Substitutions in a nanobody against a Peronosporaceae protein

The target, a fungal-type protein kinase domain-containing protein from Peronosporaceae: MESLQDIVVEGVTAFVEPPAKNYRYVIELKSSKMSIWIEDRTSKKQWFKGGMVKTDYVSSANAIADASERDYVKCFQDMLDCKLDDSNDVHRKLFPIQGGGVRLELGVAVRVLRATRLVTYTFDLDPVSVERLDILESKLRDQQEELEKLRGEVQDCGAPLLC

The starting nanobody: QVQLVETGGGLVQPGGSLRLSCTASGFTFSYSFMNWVRQAPGKGLEWLSLIFGEGGYISYADSVKGRFTISRDNAKNTLYLQMNSLQPDDTAVYFCARSSRPYPSSNIRKLHHWGQGTQVTVSS

Predicted complex (target, then binder):
């Protein structure tokens, strides 16, 4: 059953630079090929890279022994979801490259005794042309998500006071 | 301003082949997800295939996998669909459509720009 290897993960993340900007991400693994989609939640600019096989993102310098493509996707999700100001050694950066694309760097600093080694994965994402209608739909989704979050906070605050 | 024009439809015998073309203007073609969709007589819309970029990301519906091949020529702003081993059930109006989403099969109604379609008829 080929769908046992397939996975889609998504979330919201931020990067050290620029500070205070939030991005939506989706990582898909389908038929042993990975894709990454990123949206700047403020500007609604989007970037995408698809059709990646394992050798496109794994090298001898960053390989994890016996890891499947699914294991790598989960690892990348963990690096995107980790808090930036935690004491862990996870890095993530997103920065512009020529042609309107962006480079995503995900990494972890591994400490062995007194040595530190950075294990890094790099993805160059192409710009996606986004229509005004798509921008409006995405803003509406963001507002709906924020309203749902606020409804939960109001209910929690009200329940202890009224009960 | 966004225009998509399909050509290449026609009548073909069962087992035959056709190549559809879609010429695009009014947007940055190379940065767009491009789709093929069809509508058989009296039936709903069926998503067929998607392509992005220089062709590194391609997806097919199970119903056409192995028989249909999507491709694009970014220098000519043209999307293609090579259809082989055509059967009467492939009779439909074929549309090209633009999206900004990597997940086209989950909500075909969110394809916002469509061509006018080209008729393909598979009949003896």
């Amino acid at each position: 059953m080929e769908s046992l290897q397939d996975i889609v993960v998504e979330g919201v993340t931020a990067f050290v630079e620029p500070p205070a900007k939030n991005y939506r991400y989706v990582i898909e693994l389908k038929s042993s090929k990975m894709s990454i989609w990123i949206e700047d939640r403020t500007s609604k600019k989007q970037w995408f890279k698809g059709g990646m096989v394992k050798t496109d993102y794994v090298s001898s310098a960053n390989a994890i022994a016996d890891a499947s493509e699914r294991d790598y996707v989960k690892c990348f999700q963990d690096m995107l979801d980790c808090k930036l100001d935690d004491s862990n050694d996870v890095h993530r950066k997103l920065f512009p490259i020529q042609g309107g694309g962006v480079r995503l760097e995900l990494g972890v600093a591994v400490r062995v005794l007194r040595a530190t080694r950075l294990v890094t994965y790099t993805f160059d994402l192409d710009p996606v042309s986004v229509e005004r209608l798509d921008i409006l739909e995405s803003k509406l989704r963001d507002q709906q998500e924020e309203l749902e979050k606020l409804r939960g906070e109001v209910q929690d605050c009200g329940a202890p006071l009224l009960c | 301003q966004v225009q998509l024009v399909e050509t290449g439809g026609g009548l073909v015998q069962p087992g035959g082949s056709l190549r559809l073309s879609c010429t695009a203007s009014g947007f940055t073609f190379s940065y767009s997800f491009m789709n093929w969709v069809r509508q058989a007589p009296g039936k709903g819309l069926e998503w067929l295939s998607l392509i992005f970029g220089e062709g590194g990301y391609i997806s097919y519906a199970d119903s056409v996998k192995g028989r249909f091949t999507i491709s694009r020529d970014n220098a000519k702003n043209t999307l293609y669909l090579q259809m082989n081993s055509l059967q009467p059930d492939d009779t439909a109006v074929y549309f090209c459509a633009r999206s900004s989403r990597p997940y086209p099969s989950s909500n075909i109604r969110k394809l916002h720009h469509w061509g006018q379609g080209t008729q393909v008829t598979v009949s003896s």

The target site combines hydrophobic strand residues (Val26, Trp37, Phe48), a stretch from Pro127 to Ser129, and an acidic patch (Glu131, Asp134, Glu137). Every structure and outcome here is computed, and binding has not been measured. Each mutant is built on the best design so far, called the template.

Mutant 1. Binder Phe52, in CDR2, rests against target Phe48 and Val128. Does binding survive phenylalanine 52 to leucine intact? Result: No, predicted binding weakens greatly. No reliable pose emerges, perhaps because leucine cannot replace the ring's broad surface.

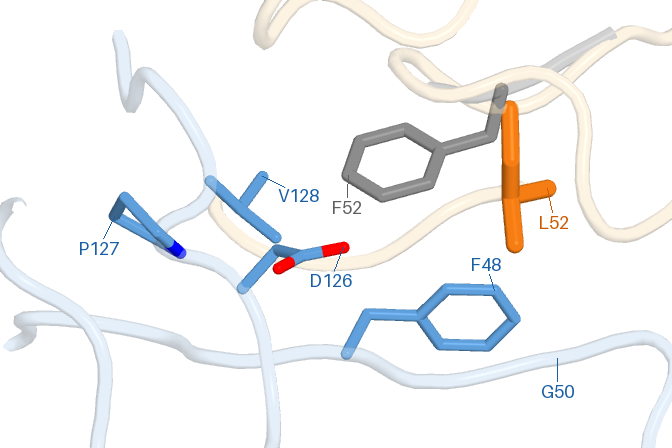
Phenylalanine 52 to leucine is overlaid on the template's pose, old side chain gray and new orange, with target residues including Phe48 and Val128 in blue. Only one of the repeated predictions is pictured each time, with dashes for its possible hydrogen bonds; some don't hold up in repeat predictions, and the text doesn't count them.

Mutant 2. In CDR3, binder Arg101 sits near the likewise positive target Arg141, while binder Ile108 has no steady contact. Are arginine 101 to tyrosine and isoleucine 108 to valine bad news for binding? Result: No, the prediction is good news, and this becomes the template. Tyr101 meets target Val26, Trp37 and Phe48, taking the last two from binder Pro102. Trading repulsion for aromatic packing probably helps, though Val108, still without contacts, may contribute.

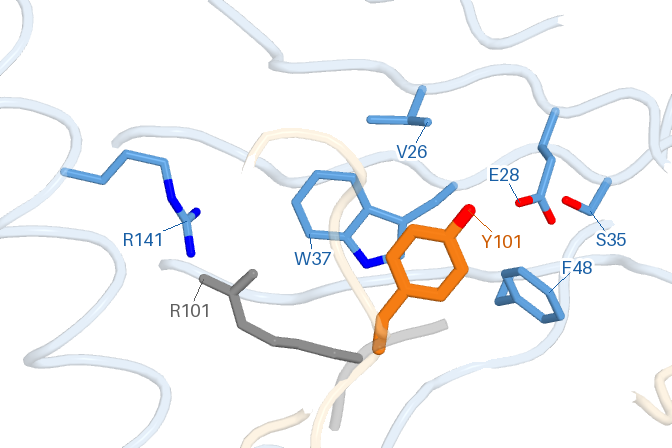
Arginine 101 to tyrosine is shown with target Val26, Trp37, Phe48 and Arg141.

Mutant 3. Binder Gly56 (CDR2) grazes target Gly50 and Gly51; binder Arg98 (CDR3) hydrogen-bonds to target Ser129 and salt-bridges Glu131. Would glycine 56 to histidine and arginine 98 to tyrosine compromise the hold? Result: Yes, the modelled hold loosens. His56 brushes target Gly51, and Tyr98 bonds to the target's Ser129 backbone. New contacts appear elsewhere too, leaving the cause unclear.

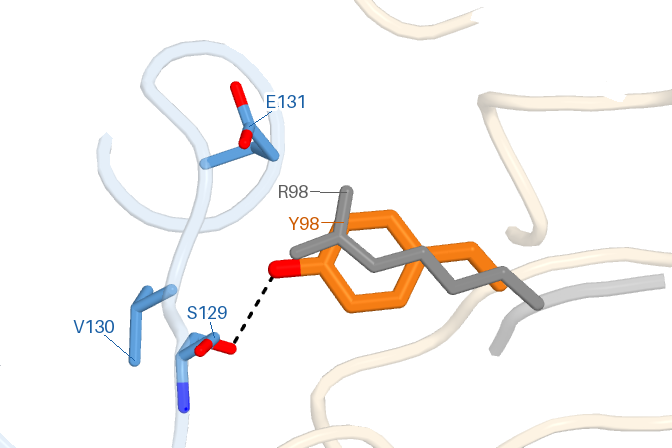
Arginine 98 to tyrosine is shown with target Ser129 and Glu131.

Mutant 4. Binder Tyr101 covers the hydrophobic strands, and binder His112 (CDR3) touches target Leu133 and hydrogen-bonds to Asp134. May I ask whether tyrosine 101 to arginine and histidine 112 to aspartate reduce the hold? Result: Yes, the predicted hold falls sharply. Arg101 only skims the target, and Asp112 lies near target Glu131 and Asp134. Lost packing and charge repulsion may both matter.

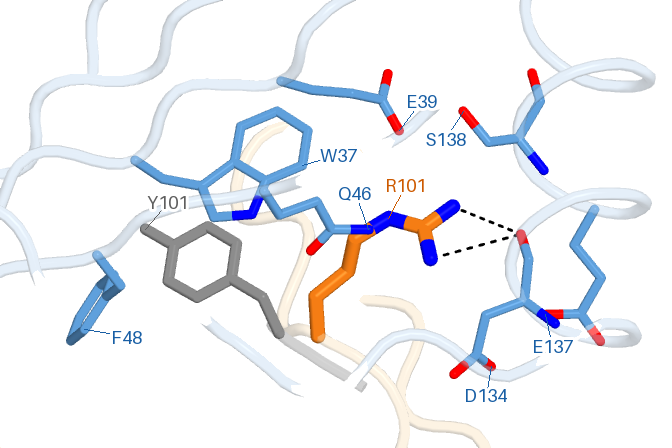
Tyrosine 101 to arginine is shown with target Trp37, Phe48 and Asp134.

Mutant 5. Binder Arg98 pairs with target Glu131, and binder Tyr101 lies on the strands. How would arginine 98 to tyrosine and tyrosine 101 to asparagine change engagement? Result: They weaken computed engagement. Tyr98 touches target Glu131 without a salt bridge, and Asn101 finds no lasting partner. Losing the ring at 101 is a plausible cost, though neither substitution is isolated.

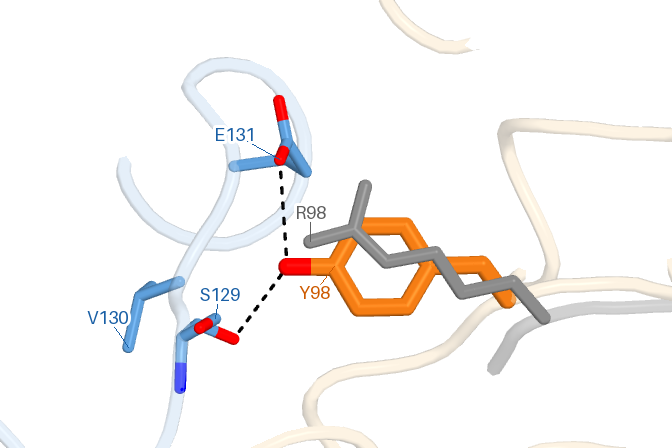
Arginine 98 to tyrosine appears beside target Ser129, Val130 and Glu131.

Mutant 6. Binder Phe33, in CDR1, presses on target Phe48 and Val128. Is binding preserved, improved or reduced following phenylalanine 33 to tyrosine? Result: Greatly reduced, in the prediction. Tyr33 keeps both partners, so the contacts do not explain the drop. Possibly the added hydroxyl is poorly accommodated in this nonpolar spot.

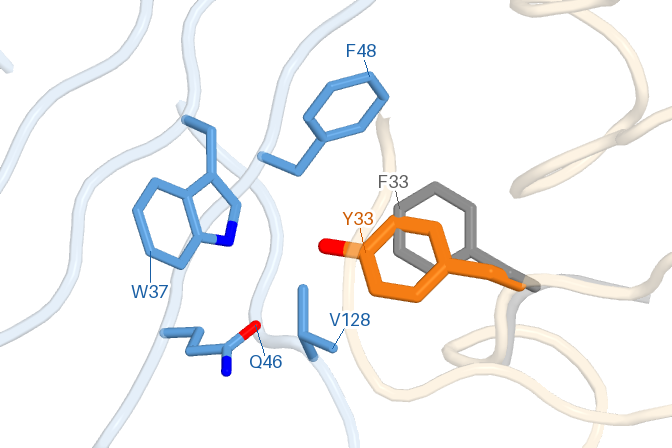
Phenylalanine 33 to tyrosine is shown with target Phe48 and Val128.

Mutant 7. Binder Glu54 (CDR2) has no stable contact, while binder His112 bonds to target Asp134. Does binding survive glutamate 54 to arginine and histidine 112 to aspartate intact? Result: No, it is predicted to weaken severely. The binder cannot be placed with confidence. An acid facing the acidic patch is again suspect, but Arg54 may share the blame.

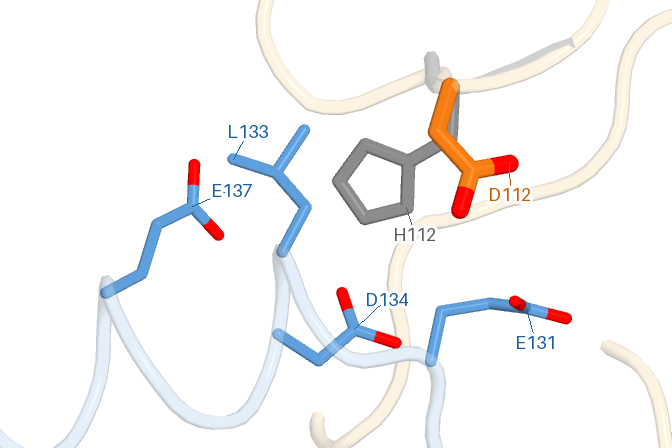
Histidine 112 to aspartate is overlaid on the template's pose near target Glu131 and Asp134.

Mutant 8. Binder Tyr101 contacts target Val26, Trp37 and Phe48; binder His112 contacts target Leu133 and Asp134. Are tyrosine 101 to leucine and histidine 112 to tryptophan bad news? Result: Yes, bad news for modelled binding. Leu101 misses target Val26, Trp112 misses target Leu133, and binder Tyr57 loses its hydrogen bond to target Glu28. The new shapes may simply fit less well.

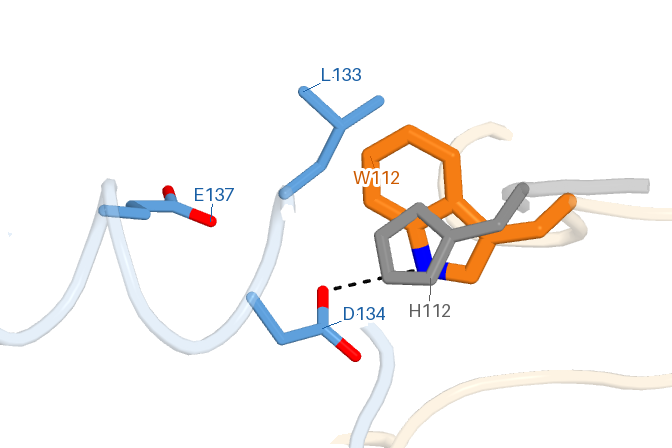
Histidine 112 to tryptophan is shown with target Leu133 and Asp134.

Mutant 9. Binder Arg98 bonds to target Ser129 and Glu131. Would arginine 98 to asparagine compromise the hold? Result: Unlikely; the predicted hold tightens, and this becomes the template. Asn98 gives up both bonds and only brushes target Glu131, which binder His112 now touches. The salt bridge seems dispensable, and a residue smaller than arginine or tyrosine may let the loop settle better.

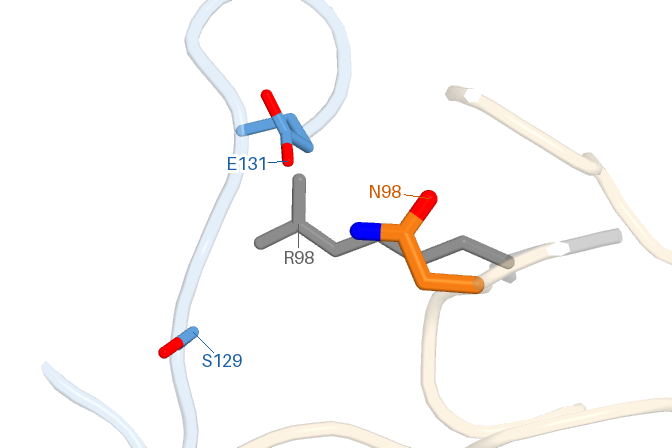
Arginine 98 to asparagine is shown with target Ser129 and Glu131.

Mutant 10. Binder Ser59 (CDR2) grazes target Lys30, and binder Ser99 (CDR3) has no steady partner. Do serine 59 to methionine and serine 99 to glycine reduce the hold? Result: No, the computed hold becomes firmer, and both join the template. Their own contacts are unchanged, but binder Pro104 gains target Glu28 and binder Tyr103 leaves target Arg24. The benefit may be indirect, through loop shape, and neither substitution can claim it alone.

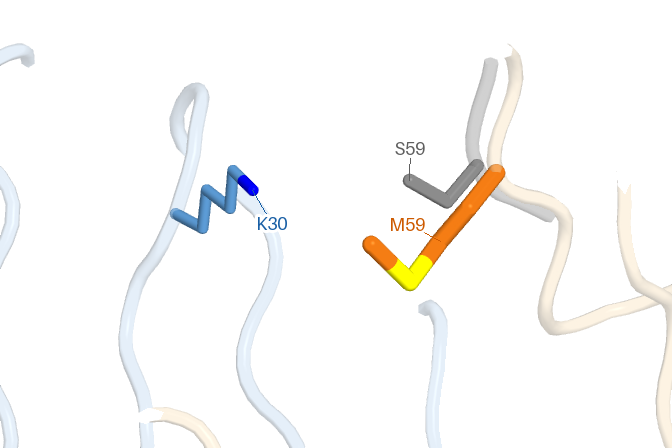
Serine 59 to methionine is shown with target Lys30.

Mutant 11. Binder Tyr101 now rests on target Trp37 and Phe48, and its CDR3 neighbour Tyr103 shares Trp37. How would tyrosine 101 to phenylalanine and tyrosine 103 to glycine change engagement? Result: They weaken predicted engagement. Phe101 keeps both partners and adds target Val26, whereas Gly103 leaves Trp37. The missing ring at 103 seems the likelier cause.

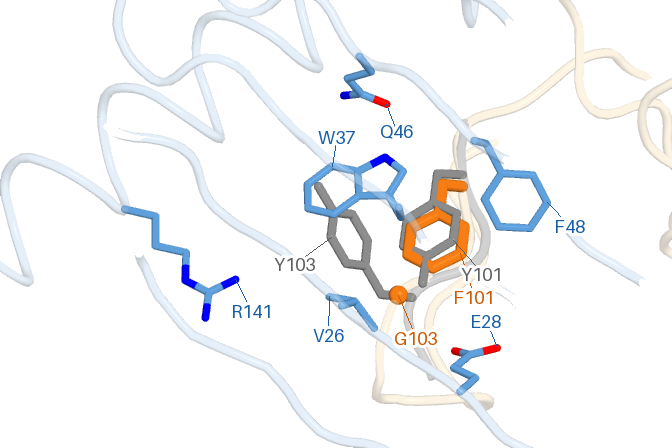
Tyrosine 101 to phenylalanine and tyrosine 103 to glycine are shown with target Val26, Trp37 and Phe48.

Mutant 12. Binder Tyr101 meets target Trp37 and Phe48; binder Pro104 (CDR3) meets target Val8, Val26 and Glu28. Is binding preserved, improved or reduced following tyrosine 101 to arginine and proline 104 to glycine? Result: Modelled binding is greatly reduced. Arg101 retains both partners, but Gly104 merely skims target Lys30. Losing proline's packing and rigidity may compound the cost of a charge on nonpolar surface.

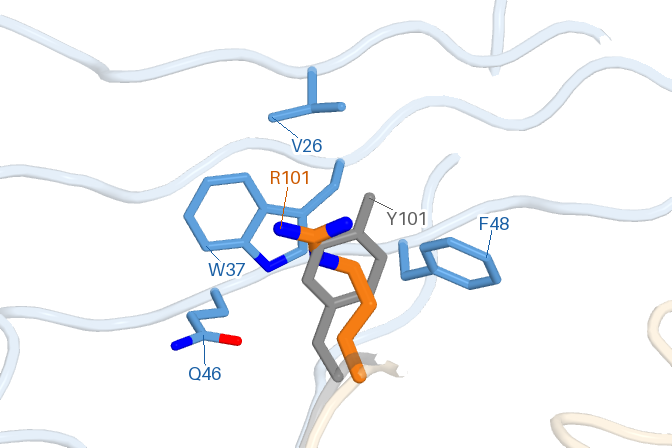
Tyrosine 101 to arginine is shown with target Val26, Trp37 and Phe48.

Mutant 13. Binder Gly55 (CDR2) makes no lasting contact, while binder Tyr101 lies against target Trp37 and Phe48. Does binding survive glycine 55 to asparagine and tyrosine 101 to arginine intact? Result: No, it is expected to weaken. Both positions keep their contact patterns, but binder His113 loses its hydrogen bond to target Glu131. Arginine may suit this surface less well, or Asn55 may strain its loop.

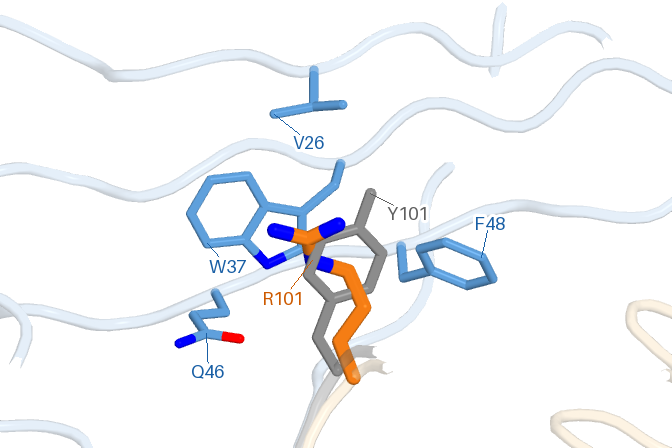
Tyrosine 101 to arginine appears beside target Trp37, Gln46 and Phe48.

Mutant 14. In CDR1, binder Tyr31 lies along target Pro127 to Ser129 and hydrogen-bonds to the target's Gly99 backbone; binder Ser32 grazes target Ser129. Are tyrosine 31 to phenylalanine and serine 32 to proline bad news? Result: Yes, very bad news for predicted binding. No dependable pose remains. Proline may distort the loop and break the backbone-to-backbone bond between binder residue 31 and target Ser129, though it is not tested alone.

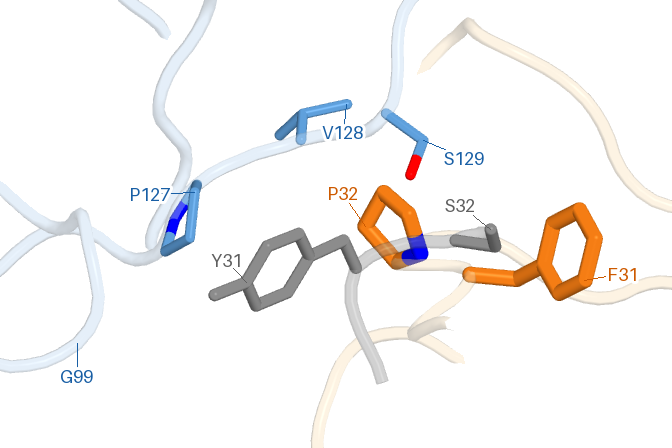
Tyrosine 31 to phenylalanine and serine 32 to proline are overlaid on the template's pose near target Gly99 and Ser129.

Mutant 15. Binder Tyr103 touches target Trp37; binder His112 touches target Glu131 and bonds to Asp134. Would tyrosine 103 to phenylalanine and histidine 112 to aspartate compromise the hold? Result: Yes, the computed hold slackens. Phe103 keeps Trp37 and adds target Val26, while Asp112 faces both acids and binder Ser100 loses its bond to target Asp134. Repulsion is the likelier explanation.

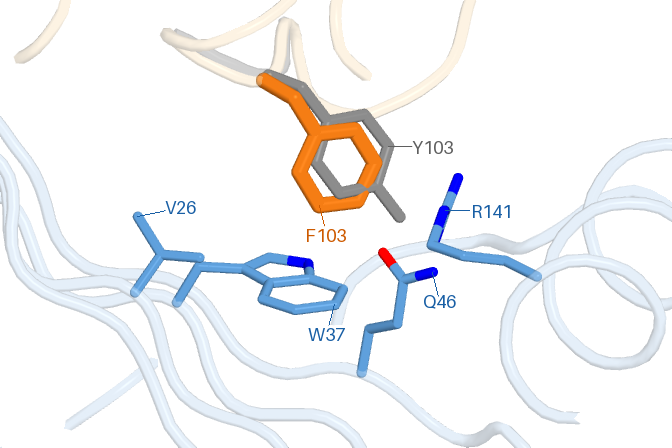
Tyrosine 103 to phenylalanine is shown with target Val26 and Trp37.

Mutant 16. Binder Tyr31 follows target Pro127 to Ser129 and bonds to target Gly99. May I ask whether tyrosine 31 to arginine reduces the hold? Result: No, the predicted hold is about the same, and the template keeps tyrosine. Arg31 preserves the packing and the backbone bond to target Ser129, suggesting that the lost Gly99 bond is dispensable.

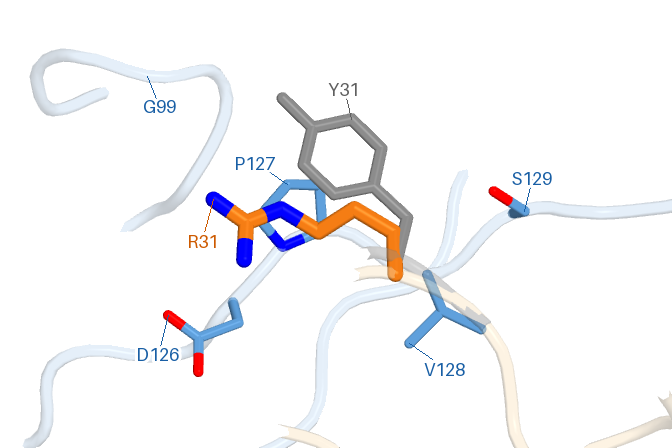
Tyrosine 31 to arginine is shown with target Gly99, Pro127 and Ser129.

Mutant 17. Binder Tyr31 covers target Pro127, Val128 and Ser129; binder Tyr57 (CDR2) covers target Phe48 and Gly50. How would tyrosine 31 to valine and tyrosine 57 to glutamine change engagement? Result: They weaken modelled engagement. Val31 no longer reaches target Val128, while Gln57 keeps its partners and bonds to the target's Gly51 backbone. Less packing surface at either position could be responsible.

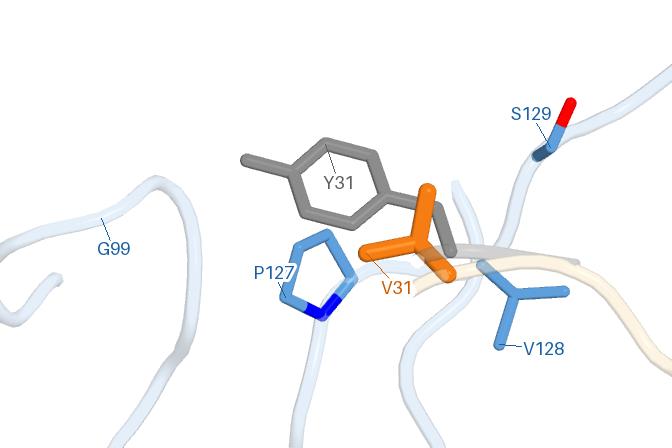
Tyrosine 31 to valine is shown with target Pro127, Val128 and Ser129.

The best design is mutant 10, predicted to bind far better than the start, with a confidently modelled interface. It carries Met59, Asn98, Gly99, Tyr101 and Val108.

Its sequence: QVQLVETGGGLVQPGGSLRLSCTASGFTFSYSFMNWVRQAPGKGLEWLSLIFGEGGYIMYADSVKGRFTISRDNAKNTLYLQMNSLQPDDTAVYFCANGSYPYPSSNVRKLHHWGQGTQVTVSS

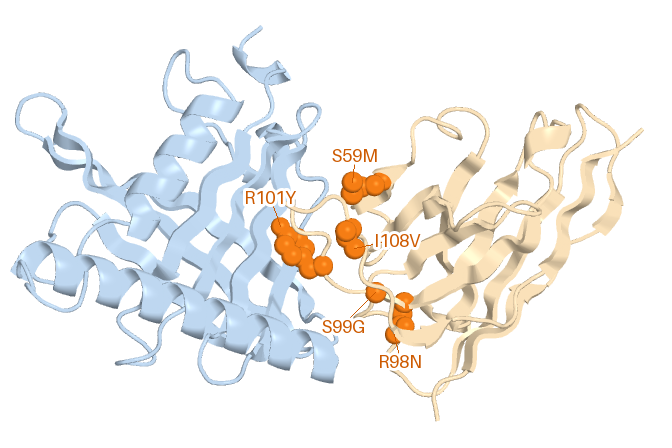
The final complex shows the target in pale blue and the binder in pale orange, with side chains that differ from the start as orange spheres.

What, then, does this target want? The predictions favor a broad aromatic surface on the binder: Phe33 and Phe52 against target Phe48 and Val128, and Tyr57, Tyr101 and Tyr103 around target Trp37 and Phe48, with binder Pro104 extending the packing across the strands. Binder position 31 accepts a long side chain, tyrosine or arginine, while its backbone bonds to target Ser129. At the acidic patch, the favored binder offers hydrogen bonds from Ser100, His112 and His113, a salt bridge from Lys110 to target Glu137, and a compact asparagine at 98.

The predictions argue most directly against leucine at 52 and tyrosine at 33. On the less certain evidence of paired substitutions, they also disfavor aspartate at 112, arginine at 101, proline at 32, and glycine at 103 or 104.